The antibody Fv in this example covers a mostly helical surface on a PqqD family protein from Porphyromonas, together with an adjoining loop and the edge of a strand. The surface mixes hydrophobic, polar and acidic side chains. All structures and binding effects described here are computed, and none has been tested by experiment.

The target sequence, which may be one domain of the protein, is: MIISNLMKLRDDIVIRKVGSEYITVVPSPQGVGYSSVVTLNESAAEVVKTFTGLEFSADLVATFLLNNYDVDTEKAHEDAVALVKLIESSGLISLENH

The starting antibody is: VH: EVQLLESGGGLVQPGGSLRLSCAASGFISFLYQLSWVRQAPGKGLEWVSAIRPGRGFTYYADSVKGRFTISRDNSKNTLYLQMNSLRAEDTAVYYCVKFHIGLSSDSKNSQDSWGRGTTVTVSS VL: QSVLTQPPSVSEAPGQRVTIACSGSSSNIGSNGVSWYQQLPGKAPTLLIYYNNKRPSGVSDRFSGSKSGTSASLAISGLQSEDEADYYCAAWGKNGRYVVFGGGTKVTVL

Predicted starting complex, target first:
Amino acid sequence: MIISNLMKLRDDIVIRKVGSEYITVVPSPQGVGYSSVVTLNESAAEVVKTFTGLEFSADLVATFLLNNYDVDTEKAHEDAVALVKLIESSGLISLENH
Amino acid sequence: EVQLLESGGGLVQPGGSLRLSCAASGFISFLYQLSWVRQAPGKGLEWVSAIRPGRGFTYYADSVKGRFTISRDNSKNTLYLQMNSLRAEDTAVYYCVKFHIGLSSDSKNSQDSWGRGTTVTVSS
Amino acid sequence: QSVLTQPPSVSEAPGQRVTIACSGSSSNIGSNGVSWYQQLPGKAPTLLIYYNNKRPSGVSDRFSGSKSGTSASLAISGLQSEDEADYYCAAWGKNGRYVVFGGGTKVTVL
């Protein structure tokens, strides 16, 4: 049995398409406008959109990728782990009890 | 718990049509691909078709391409298989399947699930 | 259409151990996890093993799986009469678009 850490995405994430890329934004700390947080490709943006405000894990992200995209199991696991690390380092994780 | 229940099978003549339905419940429908698998009498399992949840891409075995159409209605959580130009070799039990595609998960929504099947007989 | 290769049948006495081989390719078993299904006579298949060697809740630890390269194996230890069934290996095909099944193995308990 693989044990995954559950995390929760912020519920105020906004994703904007800019050309062929997606910019994830959250409210500015100063309360005016939005700040750019991270630039994502299409599949990563869809993951963030799908799990906004929800609990998630690397396993759930990999499950989403495997069911929605052309990817083999090992690659999906690798991409899910990388994306979760990016999300953690990008300030998108809710600071609520998790 | 995940439940899948097929219906719509029956006896049909070659060249005829049938529409199979699969009522699904107990899982997060937007996360999971749904599939049809068939088993001819005395034979093994054969994957027939699949449909992805959010993007709606569809895939078919070569033996059914152009004759079968898979679709899903997420509002009713129902999977369909429209079967046209039926042939004797399409005679089988048809299963609706939510595959667990190799990820470890402690969520019941991630588990593999099979319906009990619906029988299609194509005969003169 | 590709099919995973399994022996058509195996037989053994109660209490003994049987193994079922499953051979595939780099595009299926080599790149994707392997699942095993039990199909009792007249019933729908049920999942025994997923992702090579993991058991769903409720599946006896007498069932175990393994994968090496493009091959996989199911083992049944402590064979019981209720284990008489057909067993199928399965793996996702390239890019996760389809599932490939083995031809099935009939297990007979002597």

Residues are numbered sequentially along each chain, not by an antibody numbering scheme. Each candidate is built on and compared with the template, the best design so far. The first template is the starting antibody, which the model cannot place reliably on the target.

Heavy-chain L31F/L103W, in CDR-H1 and CDR-H3, gives a poorer predicted binder. Both mutations replace leucine with a larger aromatic side chain. Neither template nor candidate has a dependable pose, so contacts cannot explain the result, and both leucines stay.

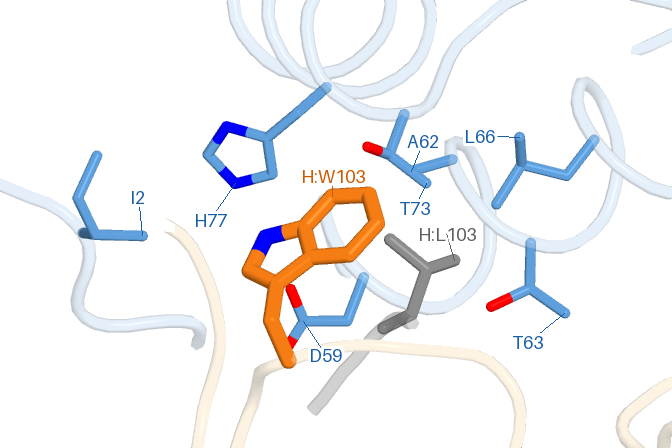
Heavy-chain L103W is shown near target L66, T73 and H77, with the old side chain gray, the new one orange and target residues blue. Dashes in these pictures mark polar contacts in a single prediction; only those that persist from model to model count as bonds in the text.

Heavy-chain I101L, in CDR-H3, ranks lower. It keeps the side chain's size and hydrophobicity but moves its branch point away from the backbone. The placement remains uncertain, leaving no structural explanation, and the mutation is dropped.

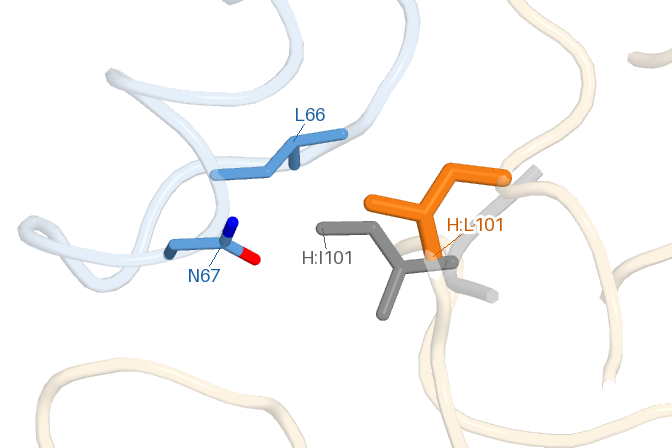
Heavy-chain I101L is shown with target L66 and N67.

Light-chain G96K, in CDR-L3, is predicted to strengthen binding greatly. The antibody now settles into a defined position, where the lysine packs against target L66 and hydrogen-bonds to target T73 and the backbone of target V71. Lysine offers a hydrocarbon stem for packing and an amino tip for hydrogen bonding, both of which glycine lacks, and its charge may also suit this acidic neighborhood. This candidate becomes the template.

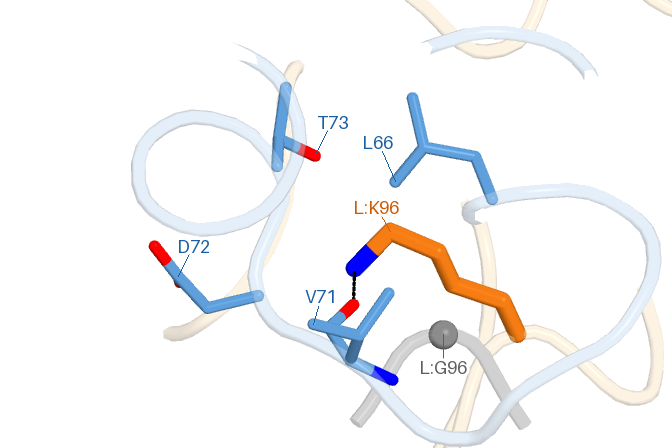
Light-chain G96K is shown with target L66, V71, D72 and T73.

Heavy-chain N109G with light-chain R97K makes the antibody far less likely to bind, by the model. In the template, heavy-chain N109 in CDR-H3 only grazes target L60, while light-chain R97 in CDR-L3 forms a salt bridge with target D70. The candidate loses its defined pose. Lysine keeps the charge but lacks arginine's reach and forked head, and glycine may loosen CDR-H3. Either could be responsible, and neither is kept.

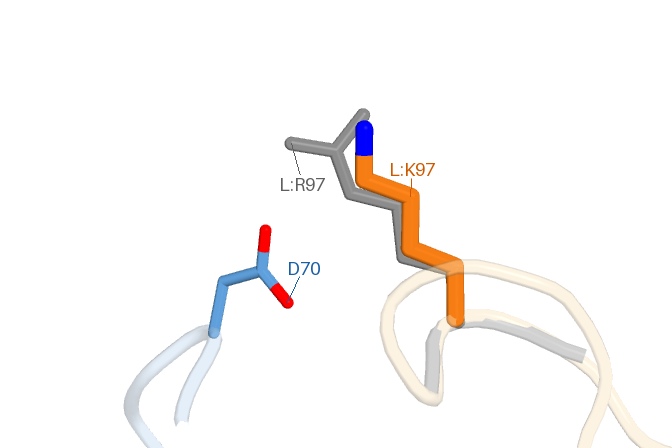
Light-chain R97K is shown with target D70.

Heavy-chain G54V, in CDR-H2, is predicted to stabilize the complex. The glycine makes only marginal contact with target N68, whereas valine packs against target F64 and hydrogen-bonds to target N68 through its own backbone. Neighbors engage too: heavy-chain F30 meets target F51, the backbone of heavy-chain L31 bonds to target N67, and heavy-chain R52 bonds to the backbone of target N68. A small hydrophobic group against the aromatic ring probably helps seat both loops. The valine joins the template.

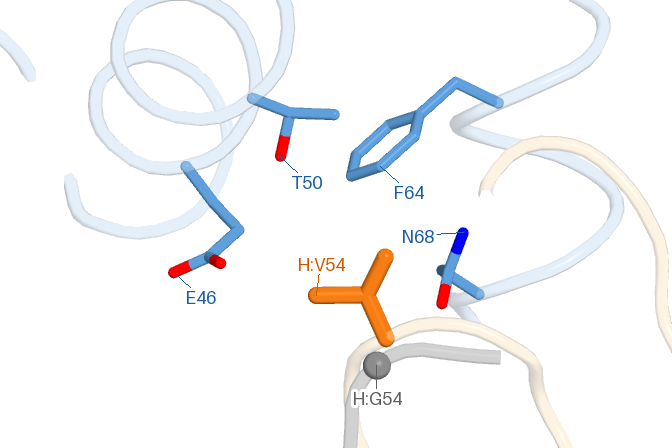
Heavy-chain G54V is shown with target E46, T50, F64 and N68.

Heavy-chain I101L, made on this newer template, leaves predicted binding about the same. Isoleucine packs against target L66; leucine keeps that contact, extends to target N67 and adds a backbone hydrogen bond to it. Meanwhile heavy-chain L103 trades target T73 for A62, so the loop may be rearranging with no net benefit. The mutation is not adopted, but its earlier, lower ranking shows that an outcome can depend on the template.

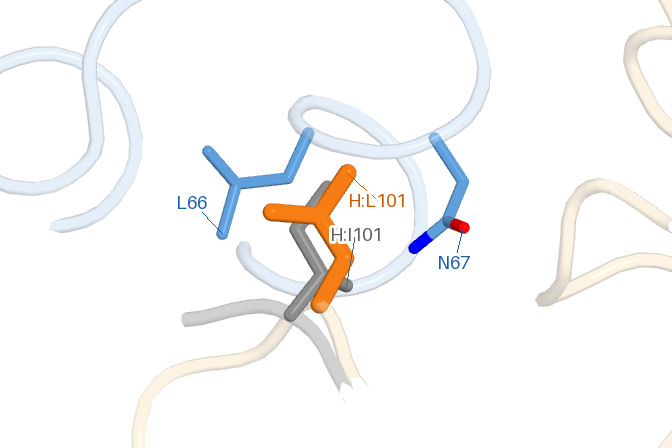
Heavy-chain I101L is shown beside target L66 and N67.

With heavy-chain H100F, in CDR-H3, the ranking is essentially unchanged. Neither ring makes lasting contact with the target. Elsewhere, heavy-chain I101 gains contact with target N67 and heavy-chain L103 moves from target T73 to D59, while heavy-chain L31 leaves target F51 and light-chain K96 leaves target L66. These indirect changes appear to cancel, and the histidine stays.

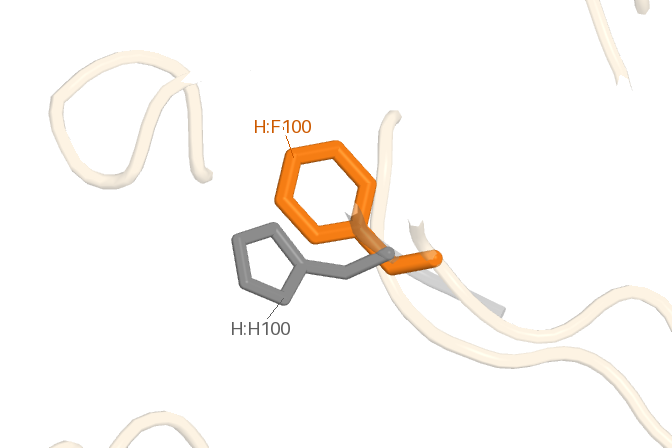
Heavy-chain H100F is shown with no target residue close enough to be drawn.

Heavy-chain Y32D, in CDR-H1, is predicted to destabilize the complex severely. The tyrosine rests against target T63, and with aspartate the model no longer finds a reliable pose. The mutation removes a broad packing surface and brings a negative charge toward an already acidic target, and either effect could matter. The template keeps its tyrosine.

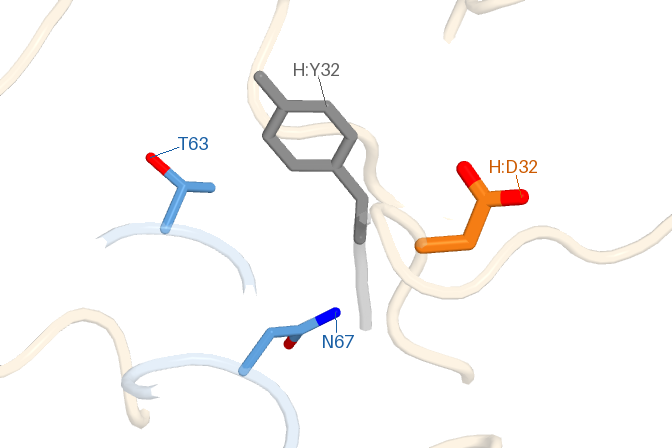
Heavy-chain Y32D is shown with target T63 and N67.

Heavy-chain S105K, in CDR-H3, makes no appreciable difference to predicted binding. Serine has no consistent partner, and lysine only brushes target D59, although heavy-chain I101 picks up packing against target N67. A positive charge near an acid seems to offer little when no salt bridge forms. The template is unchanged.

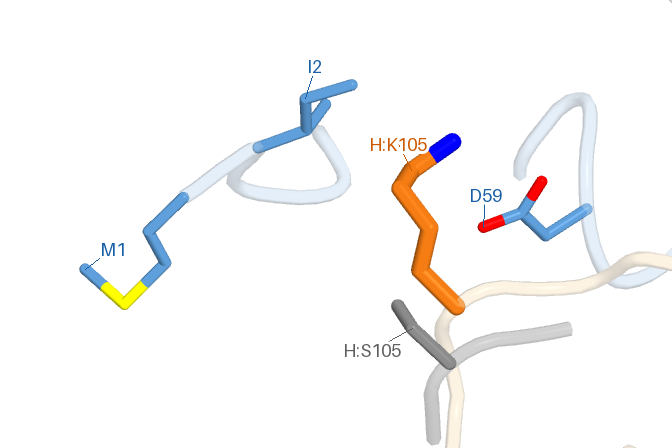
Heavy-chain S105K is shown with target M1, I2 and D59.

Light-chain R97Q is predicted to weaken binding. The arginine's salt bridge with target D70 disappears, and the shorter, neutral glutamine finds no stable contact in its place. This single mutation supports a real contribution from the ion pair, although it does not settle what went wrong when lysine was tried alongside a second change. Arginine is retained.

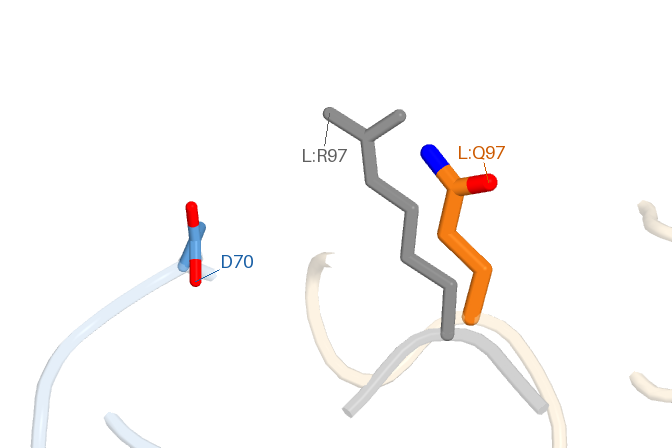
Light-chain R97Q is shown with target D70.

Light-chain N95I, in CDR-L3, yields a poorer predicted binder. Both residues pack against target D70, so the contacts do not explain the difference. A polar amide may simply be a better neighbor for a carboxylate than a hydrocarbon is. The asparagine stays.

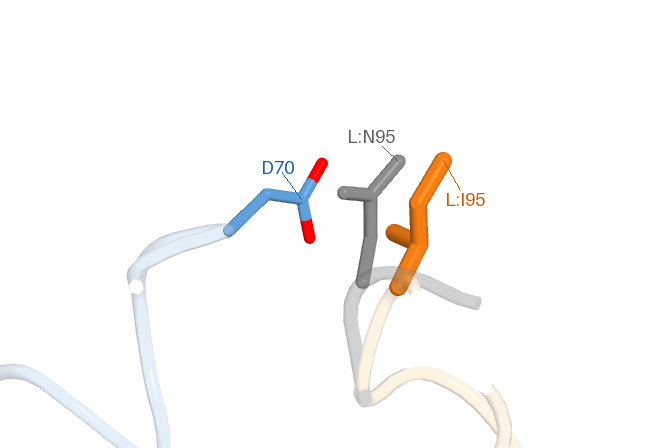
Light-chain N95I is shown with target D70.

Heavy-chain Y32H/Q33T, in CDR-H1, ranks below the template. Histidine only skims target T63 and N67, where tyrosine packs against T63. Threonine keeps the glutamine's backbone hydrogen bond to target N67 and adds further bonds to that residue. Heavy-chain V54 and N109 gain some packing, but heavy-chain F30 loses target F51, and heavy-chain R52 loses its contacts with target N68 and Y69. The new bonds apparently fail to offset these losses, though the two mutations cannot be judged separately. Both are discarded.

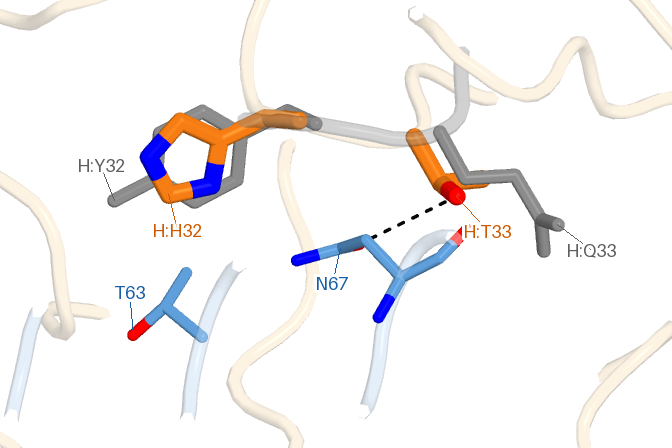
Heavy-chain Y32H/Q33T is shown with target T63 and N67.

Heavy-chain L31P/P53V is predicted to weaken binding sharply. In the template, heavy-chain L31 packs against target F51 and F64 and makes a backbone hydrogen bond to target N67, while heavy-chain P53 in CDR-H2 lies against target N67 and N68. The candidate has no trustworthy pose. Introducing one proline and removing another could reshape both loops, but the blame cannot be divided. The template stands.

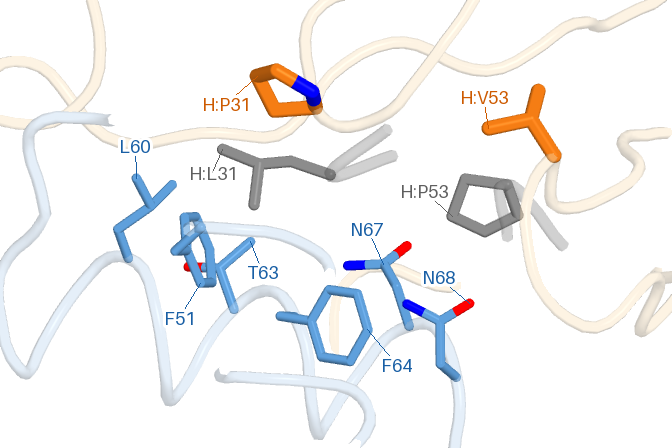
Heavy-chain L31P/P53V is shown with target F51, F64, N67 and N68 among the surrounding residues.

Heavy-chain P53E with light-chain N95L ranks far lower. The proline's packing against target N67 and N68 and the asparagine's against target D70 give way to an uncertain placement. Both candidates lacking this proline fare very badly, which suggests that its rigid ring matters. However, each carries a second mutation, and here that is another hydrophobic residue beside target D70. Neither change is carried forward.

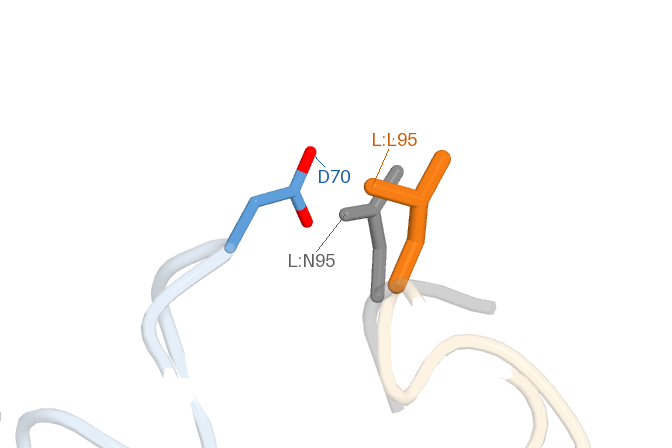
Light-chain N95L is shown with target D70, with the candidate laid onto the earlier design's pose.

Heavy-chain D106E, in CDR-H3, ranks level with the template. Aspartate has no persistent target contact, and the longer glutamate just reaches target M1, while heavy-chain Q33 gains packing against target N67. The position seems too peripheral for an extra methylene to matter, and aspartate remains.

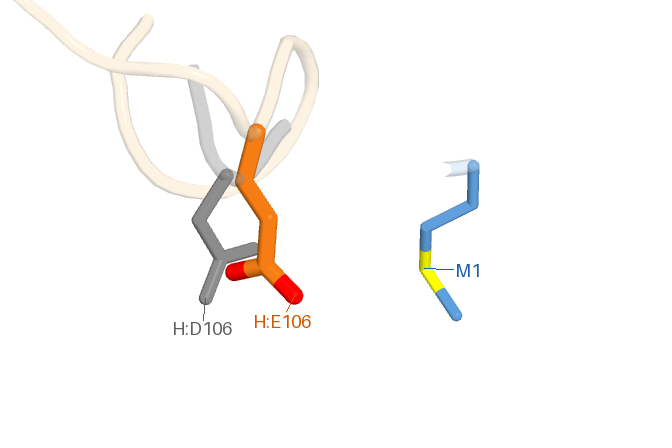
Heavy-chain D106E is shown with target M1.

Heavy-chain I101L/L103P is more likely to bind, by the model. Leucine at 101 again adds packing and a backbone hydrogen bond with target N67 while keeping target L66. At 103, leucine's contacts with target T73 and H77 are replaced by proline packing against target D59. Heavy-chain Q33 also gains packing on target N67, and heavy-chain L31 loses target F51. Since I101L alone is neutral on this template, the gain probably needs the proline, which may stiffen CDR-H3, but proline is never tested without its partner. Both mutations enter the template.

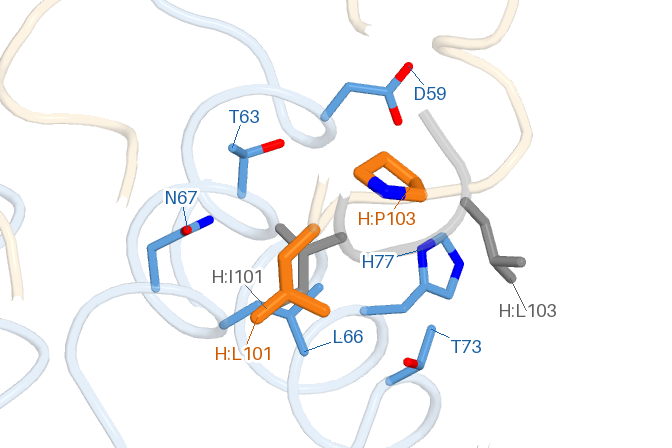
Heavy-chain I101L/L103P is shown with target D59, T63, L66, N67, T73 and H77.

Heavy-chain P103R is predicted to destabilize the complex. Arginine gives up the proline's contact with target D59, forms a salt bridge with target E74 and packs against target H77. At the same time, heavy-chain L101 loses its backbone hydrogen bond to target N67. The loop shape that proline supports may be worth more than an added ion pair, and proline is kept.

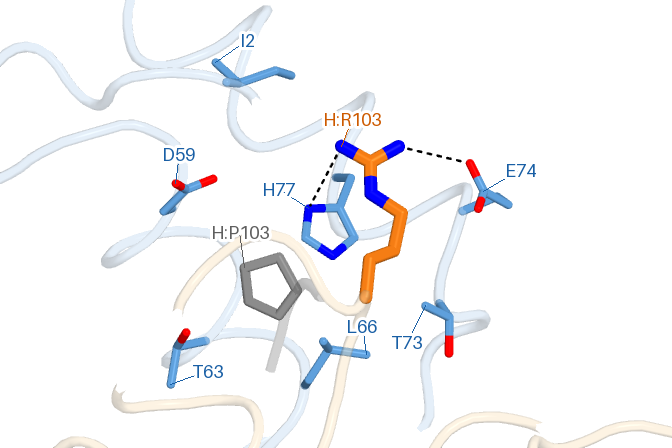
Heavy-chain P103R is shown with target D59, E74 and H77 among the surrounding residues.

The best design overall carries heavy-chain G54V/I101L/L103P and light-chain G96K. It is a far better predicted binder than the starting antibody, although its modeled interface is only moderately certain. Its sequence is: VH: EVQLLESGGGLVQPGGSLRLSCAASGFISFLYQLSWVRQAPGKGLEWVSAIRPVRGFTYYADSVKGRFTISRDNSKNTLYLQMNSLRAEDTAVYYCVKFHLGPSSDSKNSQDSWGRGTTVTVSS VL: QSVLTQPPSVSEAPGQRVTIACSGSSSNIGSNGVSWYQQLPGKAPTLLIYYNNKRPSGVSDRFSGSKSGTSASLAISGLQSEDEADYYCAAWGKNKRYVVFGGGTKVTVL

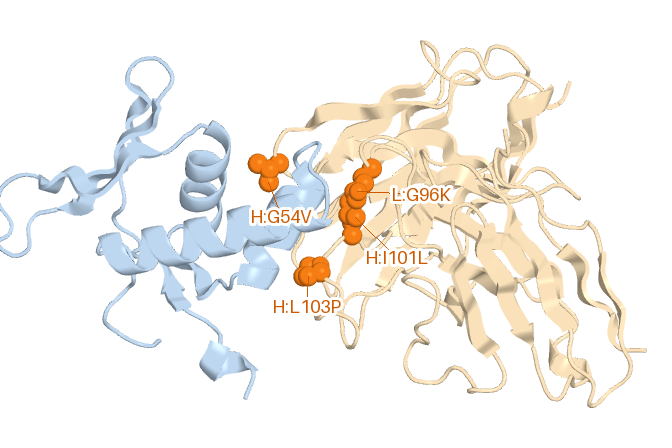
The whole final complex is shown with the target pale blue, the antibody pale orange and the side chains that differ from the start as orange spheres.

The predictions favor a binder centered on target N67 and N68, at the end of a helix. Backbone hydrogen bonds reach them from heavy-chain L31, Q33, V54, R55 and L101, so loop shape appears to matter as much as side-chain chemistry. Around this center, the model favors hydrophobic packing: heavy-chain F30 against target T50, F51 and L54, heavy-chain L31 and V54 against target F64, the ring of heavy-chain Y32 against target T63, and heavy-chain L101 against target L66. Proline is preferred at heavy-chain 103, paired with leucine at 101, and probably at heavy-chain 53.

At the target's acidic loop, the predictions favor long, basic side chains. Heavy-chain R52 and light-chain R97 form salt bridges with target D70, and polar light-chain N95 sits beside it. Light-chain K96 brings the largest predicted gain, although only its packing against target L66 persists in the final model. The predictions argue against an acid or smaller ring at heavy-chain 32, a hydrophobic residue at light-chain 95, loss of the arginine at light-chain 97, and trading the proline at heavy-chain 103 for a salt bridge. The changes tried at heavy-chain 100, 105 and 106, which have little or no target contact, offer no predicted advantage.